User: Here is a nanobody and its target, a cupin 2 conserved barrel domain protein from Burkholderiaceae.

Target: MADLTAIGEALGVPTTYFYSLSKPRSVPWVTRPDERRTVYYAAGITDILVSPNMRSRFSILESHLAPGASSGERSVDDSDEQGGFVLEGELTIWIDGDDTPVTLGPNDAFQLPAHQRFRYANLGDTLTRVIWVFT

Starting nanobody: QVQLVESGGGLVQAGGSLRLSCAASGSRFRFMAMGWYRQAPGKERELVAAINAGGDRTYYADSVKGRFTISRDNAKNTVYLQMNSLKPEDTAVYYCAAVDFLRGKQYWGQGTQVTVSS

This is the structural model for those sequences.
């Protein structure tokens, strides 16, 4: 706990993350908005853990991408199968080996197999919100 | 789970440089914040430098600012600590740490010794 807090404080992790770790959930299989924990991936991207179980076979995040935010210019290899659903804004995804990206808008969904190399970005001028499920 | 292996430690004269590396395996490294701690004999472990998952935010302890640089290469699942202008007081075991904020866990390497002679 203390060492986790030290790196978190040093990097500016929101205090709501640490508050959630120290308080029991009101219902253990439910996450209320005030029980959410924020995690970070890249500049301009905020990942919010919305599923209650940290050690389940899957996790559900709400990812917020500021305009212009991206995972970076290099594709990443994610060992987990994952998928998502766009709530708001637009999300552009590049699959490694295909130089034609796909842009998703509200109500579009995607699914990527384990070990798929890809990158993504919000190339629009408004906030993008995505429900993101990882296994 | 997550395994972290440090390398690059050793003996160096004051004013010299070393580059520490920490290779991560069995993890979703790109989602983890990384840090370097150090512990001198008889002292508490202290956070020396940290870097967020995206590499765009960093932290340095006041005692090392301007001399140490943390960086990461997510394609190689590796974090680095470039240590310049080393002083005898930098002598310590240096530990790599990975923080999985999604799972609420922090992982530790076994440490690598850095000894700075005058």
């Amino acid at each position: 706990m203390a060492d986790l807090t030290a790196i978190g404080e040093a990097l500016g992790v929101p205090t709501t993350y640490f508050y959630s770790l120290s308080k029991p959930r009101s219902v253990p299989w439910v996450t209320r908005p005030d029980e959410r924990r924020t995690v970070y991936y890249a500049a301009g991207i905020t990942d919010i853990l919305v599923s209650p179980n940290m050690r389940s076979r899957f996790s559900i995040l709400e990812s917020h991408l500021a305009p212009g935010a991206s995972s970076g210019e290099r594709s990443v290899d994610d060992s987990d199968e994952q998928g998502g659903f766009v709530l708001e804004g637009e999300l552009t995804i590049w699959i490694d080996g295909d130089d034609t990206p796909v842009t998703l808008g509200p109500n579009d969904a995607f699914q990527l197999p384990a070990h798929q190399r890809f990158r993504y970005a919000n190339l629009g001028d408004t906030l993008t919100r995505v429900i993101w499920v990882f296994t | 789970q997550v395994q972290l292996v440090e390398s690059g430690g050793g003996l160096v004269q004051a004013g010299g440089s070393l580059r520490l590396s920490c290779a991560a395996s069995g993890s979703r490294f790109r989602f983890m914040a990384m840090g370097w701690y150090r512990q001198a004999p008889g002292k508490e472990r202290e956070l020396v430098a940290a870097i967020n998952a995206g590499g765009d935010r960093t932290y340095y302890a006041d005692s090392v600012k301007g001399r140490f640089t943390i960086s990461r290469d997510n394609a190689k699942n590796t974090v680095y600590l470039q240590m310049n202008s080393l002083k005898p007081e930098d002598t310590a075991v240096y530990y790599c740490a990975a923080v999985d904020f999604l799972r609420g866990k922090q992982y530790w390497g076994q440490g690598t010794q850095v000894t700075v002679s005058s």

How does it sit?

Reply: With each chain numbered sequentially, CDR1 lies against the target's Tyr41 and Phe134, and CDR2 meets the strand at Tyr41. CDR3 and the framework hold the target helix around Leu4 and Ile7. The structures are models, and every effect on binding comes from computation, not experiment. Each round is compared with the best design so far, the parent sequence.

User: Should I prioritize the swap F101K?

Reply: No, predicted binding falls. In CDR3, Phe101 nestles among the target's Leu4, Gly8, Val13, Tyr17 and Val39. With lysine, no reliable binding arrangement emerges, probably because this greasy pocket cannot accommodate a charge.

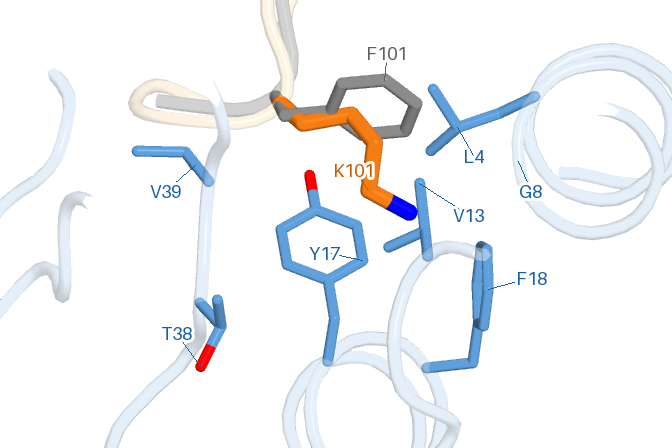
F101K, laid onto the parent's pose near target Leu4, Tyr17 and Val39, with the old side chain gray, the new one orange and target residues blue. Each close-up shows one of several predicted models, with close polar atoms joined by dashes; the text goes by what most predictions agree on, which may be fewer bonds.

User: Is R103E an improvement over the parent sequence?

Reply: Yes, a predicted improvement, and it is kept. Arg103 in CDR3 only grazes the target's Met54. Glutamate rests against that residue, hydrogen-bonds to its backbone and forms a salt bridge with target Arg55, so a negative charge seems to suit this loop.

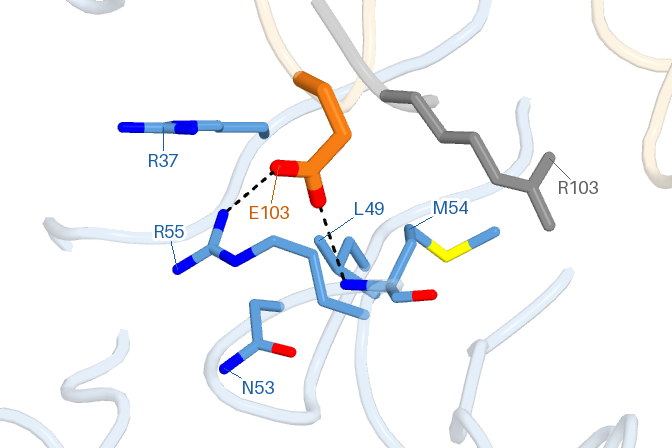
R103E beside target Met54 and Arg55.

User: Would G26Y make the binder better?

Reply: Probably not; it looks about unchanged, so the parent stays. Gly26 in CDR1 just brushes the target's Ser79, and tyrosine finds no lasting partner.

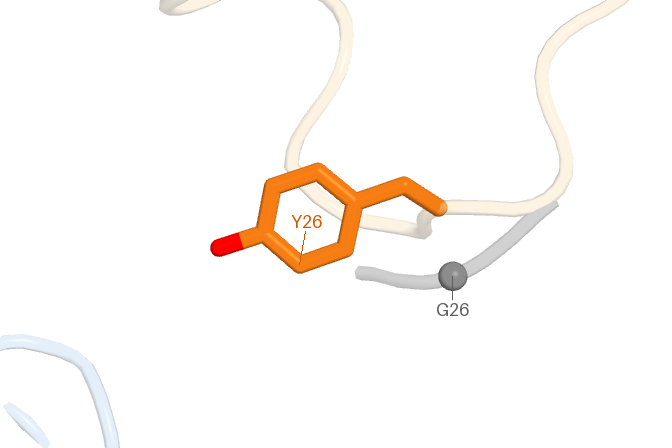
G26Y, with no target residue close enough to draw.

User: How does the F101S variant bind?

Reply: About as well as the parent in the prediction, so it is not adopted. Serine keeps contact with the target's Tyr17 but gives up the rest of the pocket. New contacts from binder residues 102 and 103 may compensate; the ring appears dispensable.

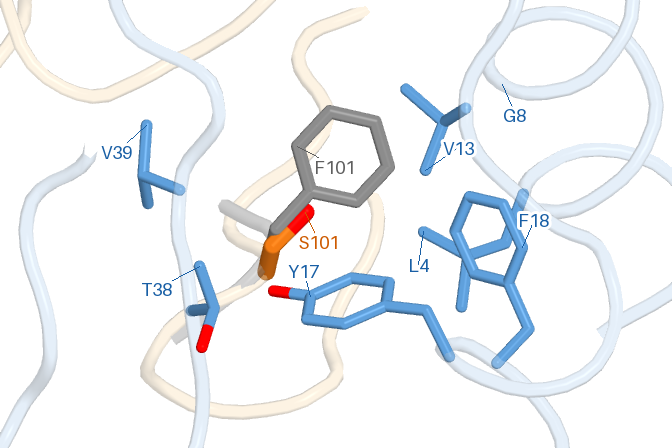
F101S among target Leu4, Tyr17 and Phe18.

User: Is F101L worth pursuing?

Reply: Yes, it is predicted to bind better and becomes the parent. Leucine keeps phenylalanine's backbone hydrogen bond to the target's Tyr17 and touches Tyr17 and Val39, while binder Leu102 reaches target Leu61. A smaller hydrophobic side chain may let the loop settle better.

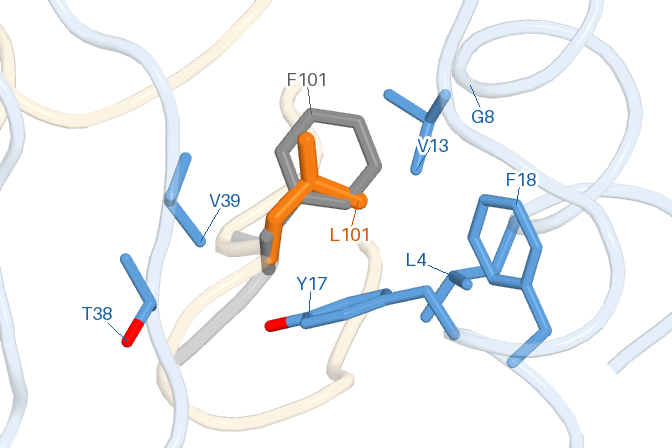
F101L near target Tyr17 and Val39.

User: Should G35F be a priority?

Reply: No, predicted binding drops sharply. Gly35, at the end of CDR1, hardly meets the target's Ile7. Phenylalanine contacts Ile7 and Leu11, but binder Tyr37 loses its hold on target Asp3 and Ile7. The ring probably crowds the helix.

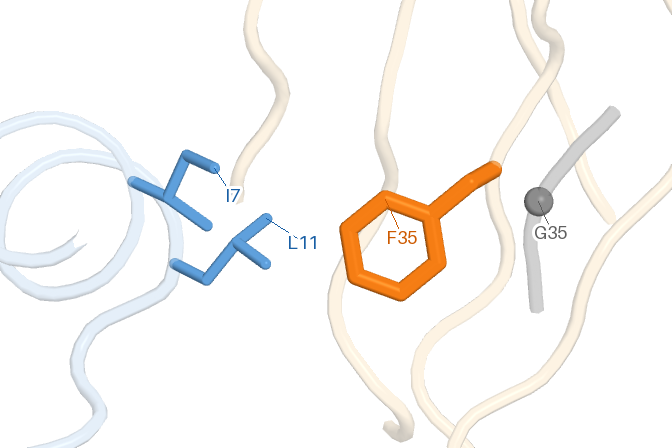
G35F facing target Ile7 and Leu11.

User: Do G35F and Y59L together improve on the parent?

Reply: No, they are a large predicted step backward. Tyr59 in CDR2 ordinarily leans on the target's Ala10, but this variant has no dependable docked position. Since G35F is damaging alone, the effect of Y59L remains unclear.

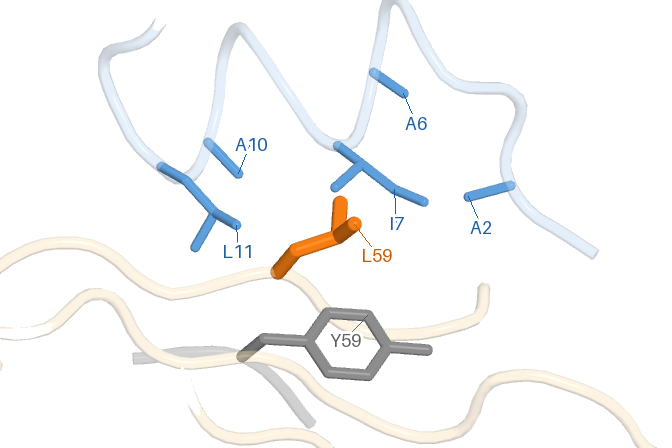
Y59L near target Ile7, Ala10 and Leu11.

User: Would F31L help?

Reply: Probably, yes; it is predicted to bind better and is carried forward. Phe31 in CDR1 touches the target's Asp47, Leu61 and Phe134, whereas leucine touches Tyr41 and Phe134. Binder Asn52 also gains a hydrogen bond to Tyr41's backbone, suggesting that less bulk lets CDR2 sit closer.

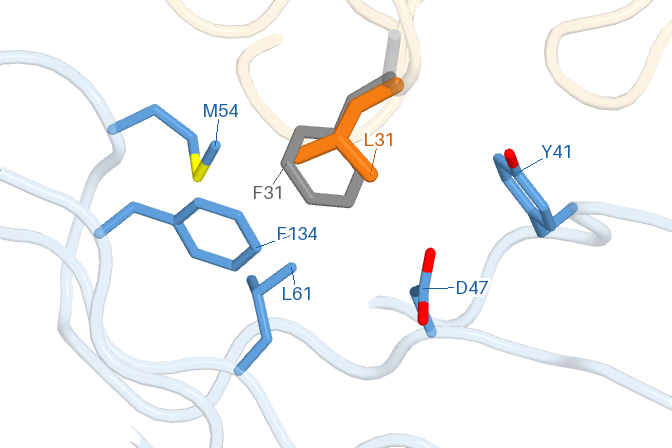
F31L among target Tyr41, Leu61 and Phe134.

User: Describe binding with V99A and Q106E together.

Reply: It is predicted to be tighter, and both CDR3 swaps join the parent sequence. Alanine keeps valine's contact with the target's Ile7 but lets go of Leu4. Glutamate retains glutamine's hydrogen bond to the Leu4 backbone, despite bringing a like charge near target Asp3. These contacts don't explain the gain, and neither swap can be credited alone.

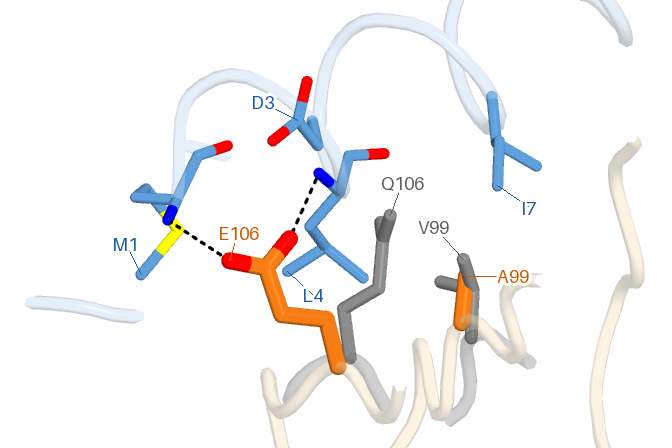
V99A and Q106E beside target Asp3, Leu4 and Ile7.

User: Is D56Q worth pursuing?

Reply: No, it is predicted to bind far worse. Asp56 in CDR2 hydrogen-bonds to the target's Tyr40 and the backbone of Ala43. Glutamine merely skims this stretch, and neighboring binder residues lose contacts too. The short acidic side chain seems to anchor the loop.

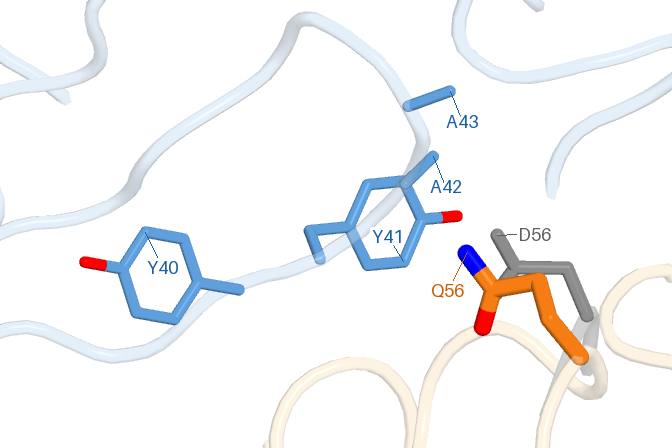
D56Q along target Tyr40 to Ala43.

User: Should I prioritize G35K?

Reply: No, predicted binding falls steeply. Unlike glycine, lysine reaches the target's Leu11, but binder Tyr37 again loses Asp3 and Ile7. Aromatic and charged replacements share this loss, which points to a lack of room.

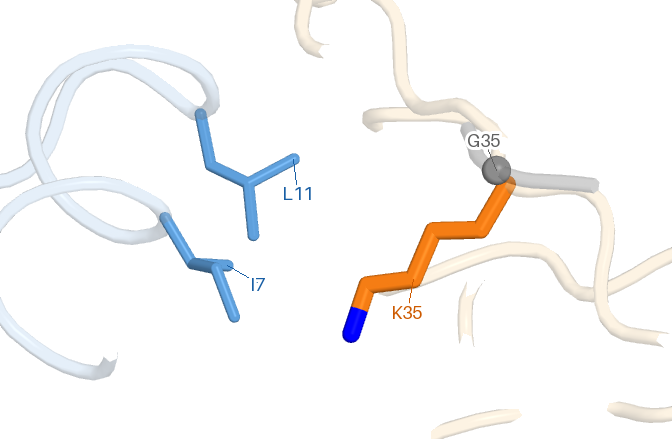
G35K facing target Ile7 and Leu11.

User: Is L102G an improvement?

Reply: No, the prediction is a big step backward. Leu102 in CDR3 fills a hydrophobic patch formed by the target's Val39, Leu49, Met54 and Leu61. Glycine keeps only the backbone hydrogen bond to target Arg37, presumably leaving that patch unfilled.

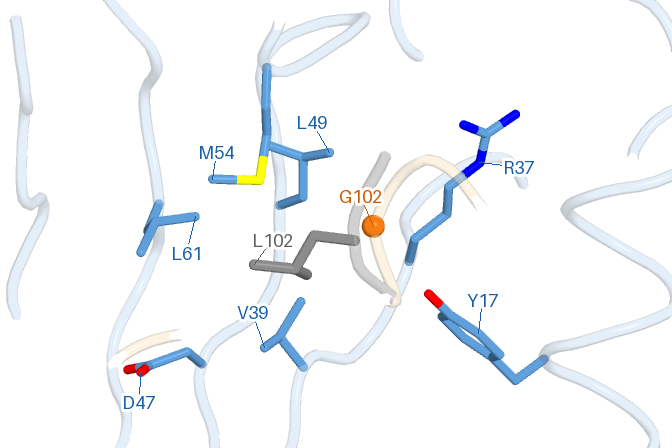
L102G amid target Val39, Leu49, Met54 and Leu61.

User: Would E103I make the binder better?

Reply: Probably not; it looks far worse. Isoleucine meets the target's Asn53 but forfeits glutamate's salt bridge to Arg55 and hydrogen bonds to Met54 and Arg37. This supports the idea that the site prefers an acid.

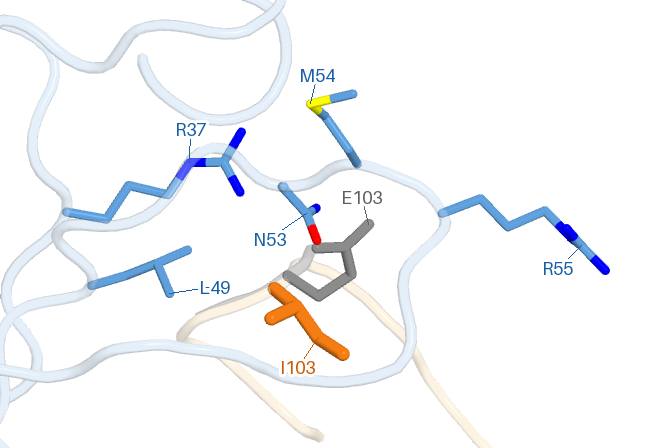
E103I near target Asn53, Met54 and Arg55.

User: How does R57I compare with the parent?

Reply: It is expected to bind much more weakly. Both side chains at this CDR2 position lie against the target's Tyr40, so the local contact doesn't explain the drop. Binder Asp56 loses its packing with Tyr40 and Arg30 its hydrogen bond to Tyr41, hinting at a wider shift.

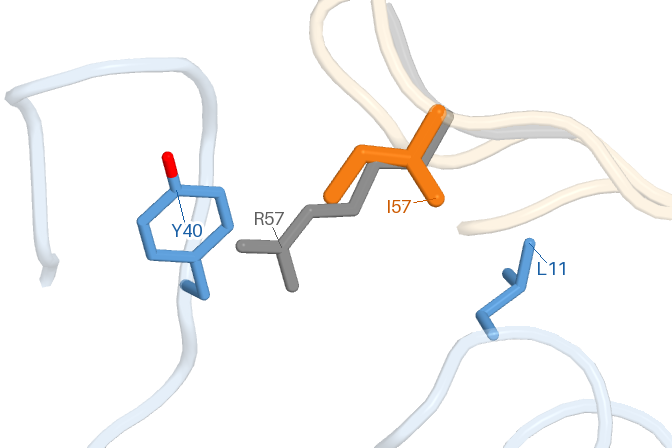
R57I near target Leu11 and Tyr40.

User: Is E106R worth pursuing for binding?

Reply: No, predicted binding is far worse. Arginine replaces the like-charge pairing with a salt bridge to the target's Asp3, but loses the hydrogen bond to Leu4's backbone. Glutamine and glutamate both make that bond, so it may matter more than matching charges.

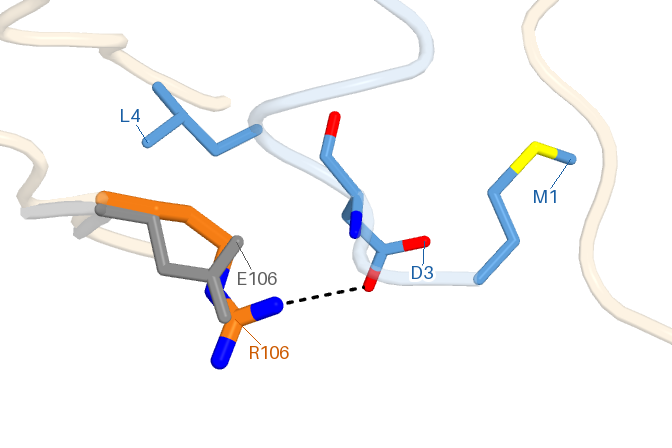
E106R beside target Asp3 and Leu4.

User: Should I prioritize L102D?

Reply: No, predicted binding falls heavily, and the model finds no convincing complex. Aspartate would put a charge where leucine meets the target's Val39, Leu49, Met54 and Leu61, which is probably costly to bury.

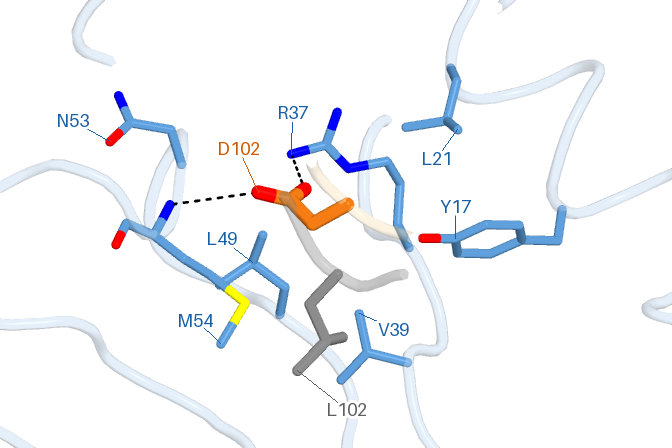
L102D near target Val39, Leu49 and Met54.

User: Which design comes out best?

Reply: The one carrying F31L, V99A, F101L, R103E and Q106E. It is predicted to bind far better than the start, with a confidently modelled interface.

Final sequence: QVQLVESGGGLVQAGGSLRLSCAASGSRFRLMAMGWYRQAPGKERELVAAINAGGDRTYYADSVKGRFTISRDNAKNTVYLQMNSLKPEDTAVYYCAAADLLEGKEYWGQGTQVTVSS

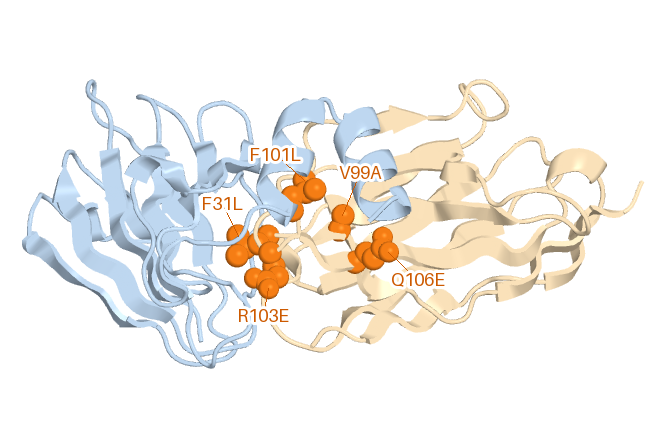
The final complex, with the target pale blue, the binder pale orange and side chains that differ from the start as orange spheres.

User: What does this target want from a binder?

Reply: In CDR3, the predictions favor leucines at binder positions 101 and 102, filling the target's hydrophobic patches around Val39, and glutamate at 103, paired with target Arg55. At the target's Tyr40 and Tyr41, they favor the binder's Leu31, Asp56 and Arg57.

Against the target's first helix, they favor glycine at binder position 35, apparently leaving Tyr37 in reach of the helix, and a hydrogen-bond acceptor at 106 for the target's Leu4 backbone. Glu106 and Ala99 are supported only as a pair.

They argue against bulk at binder position 35, lysine at 101, glycine or aspartate at 102, and trading a backbone hydrogen bond for a salt bridge at 106.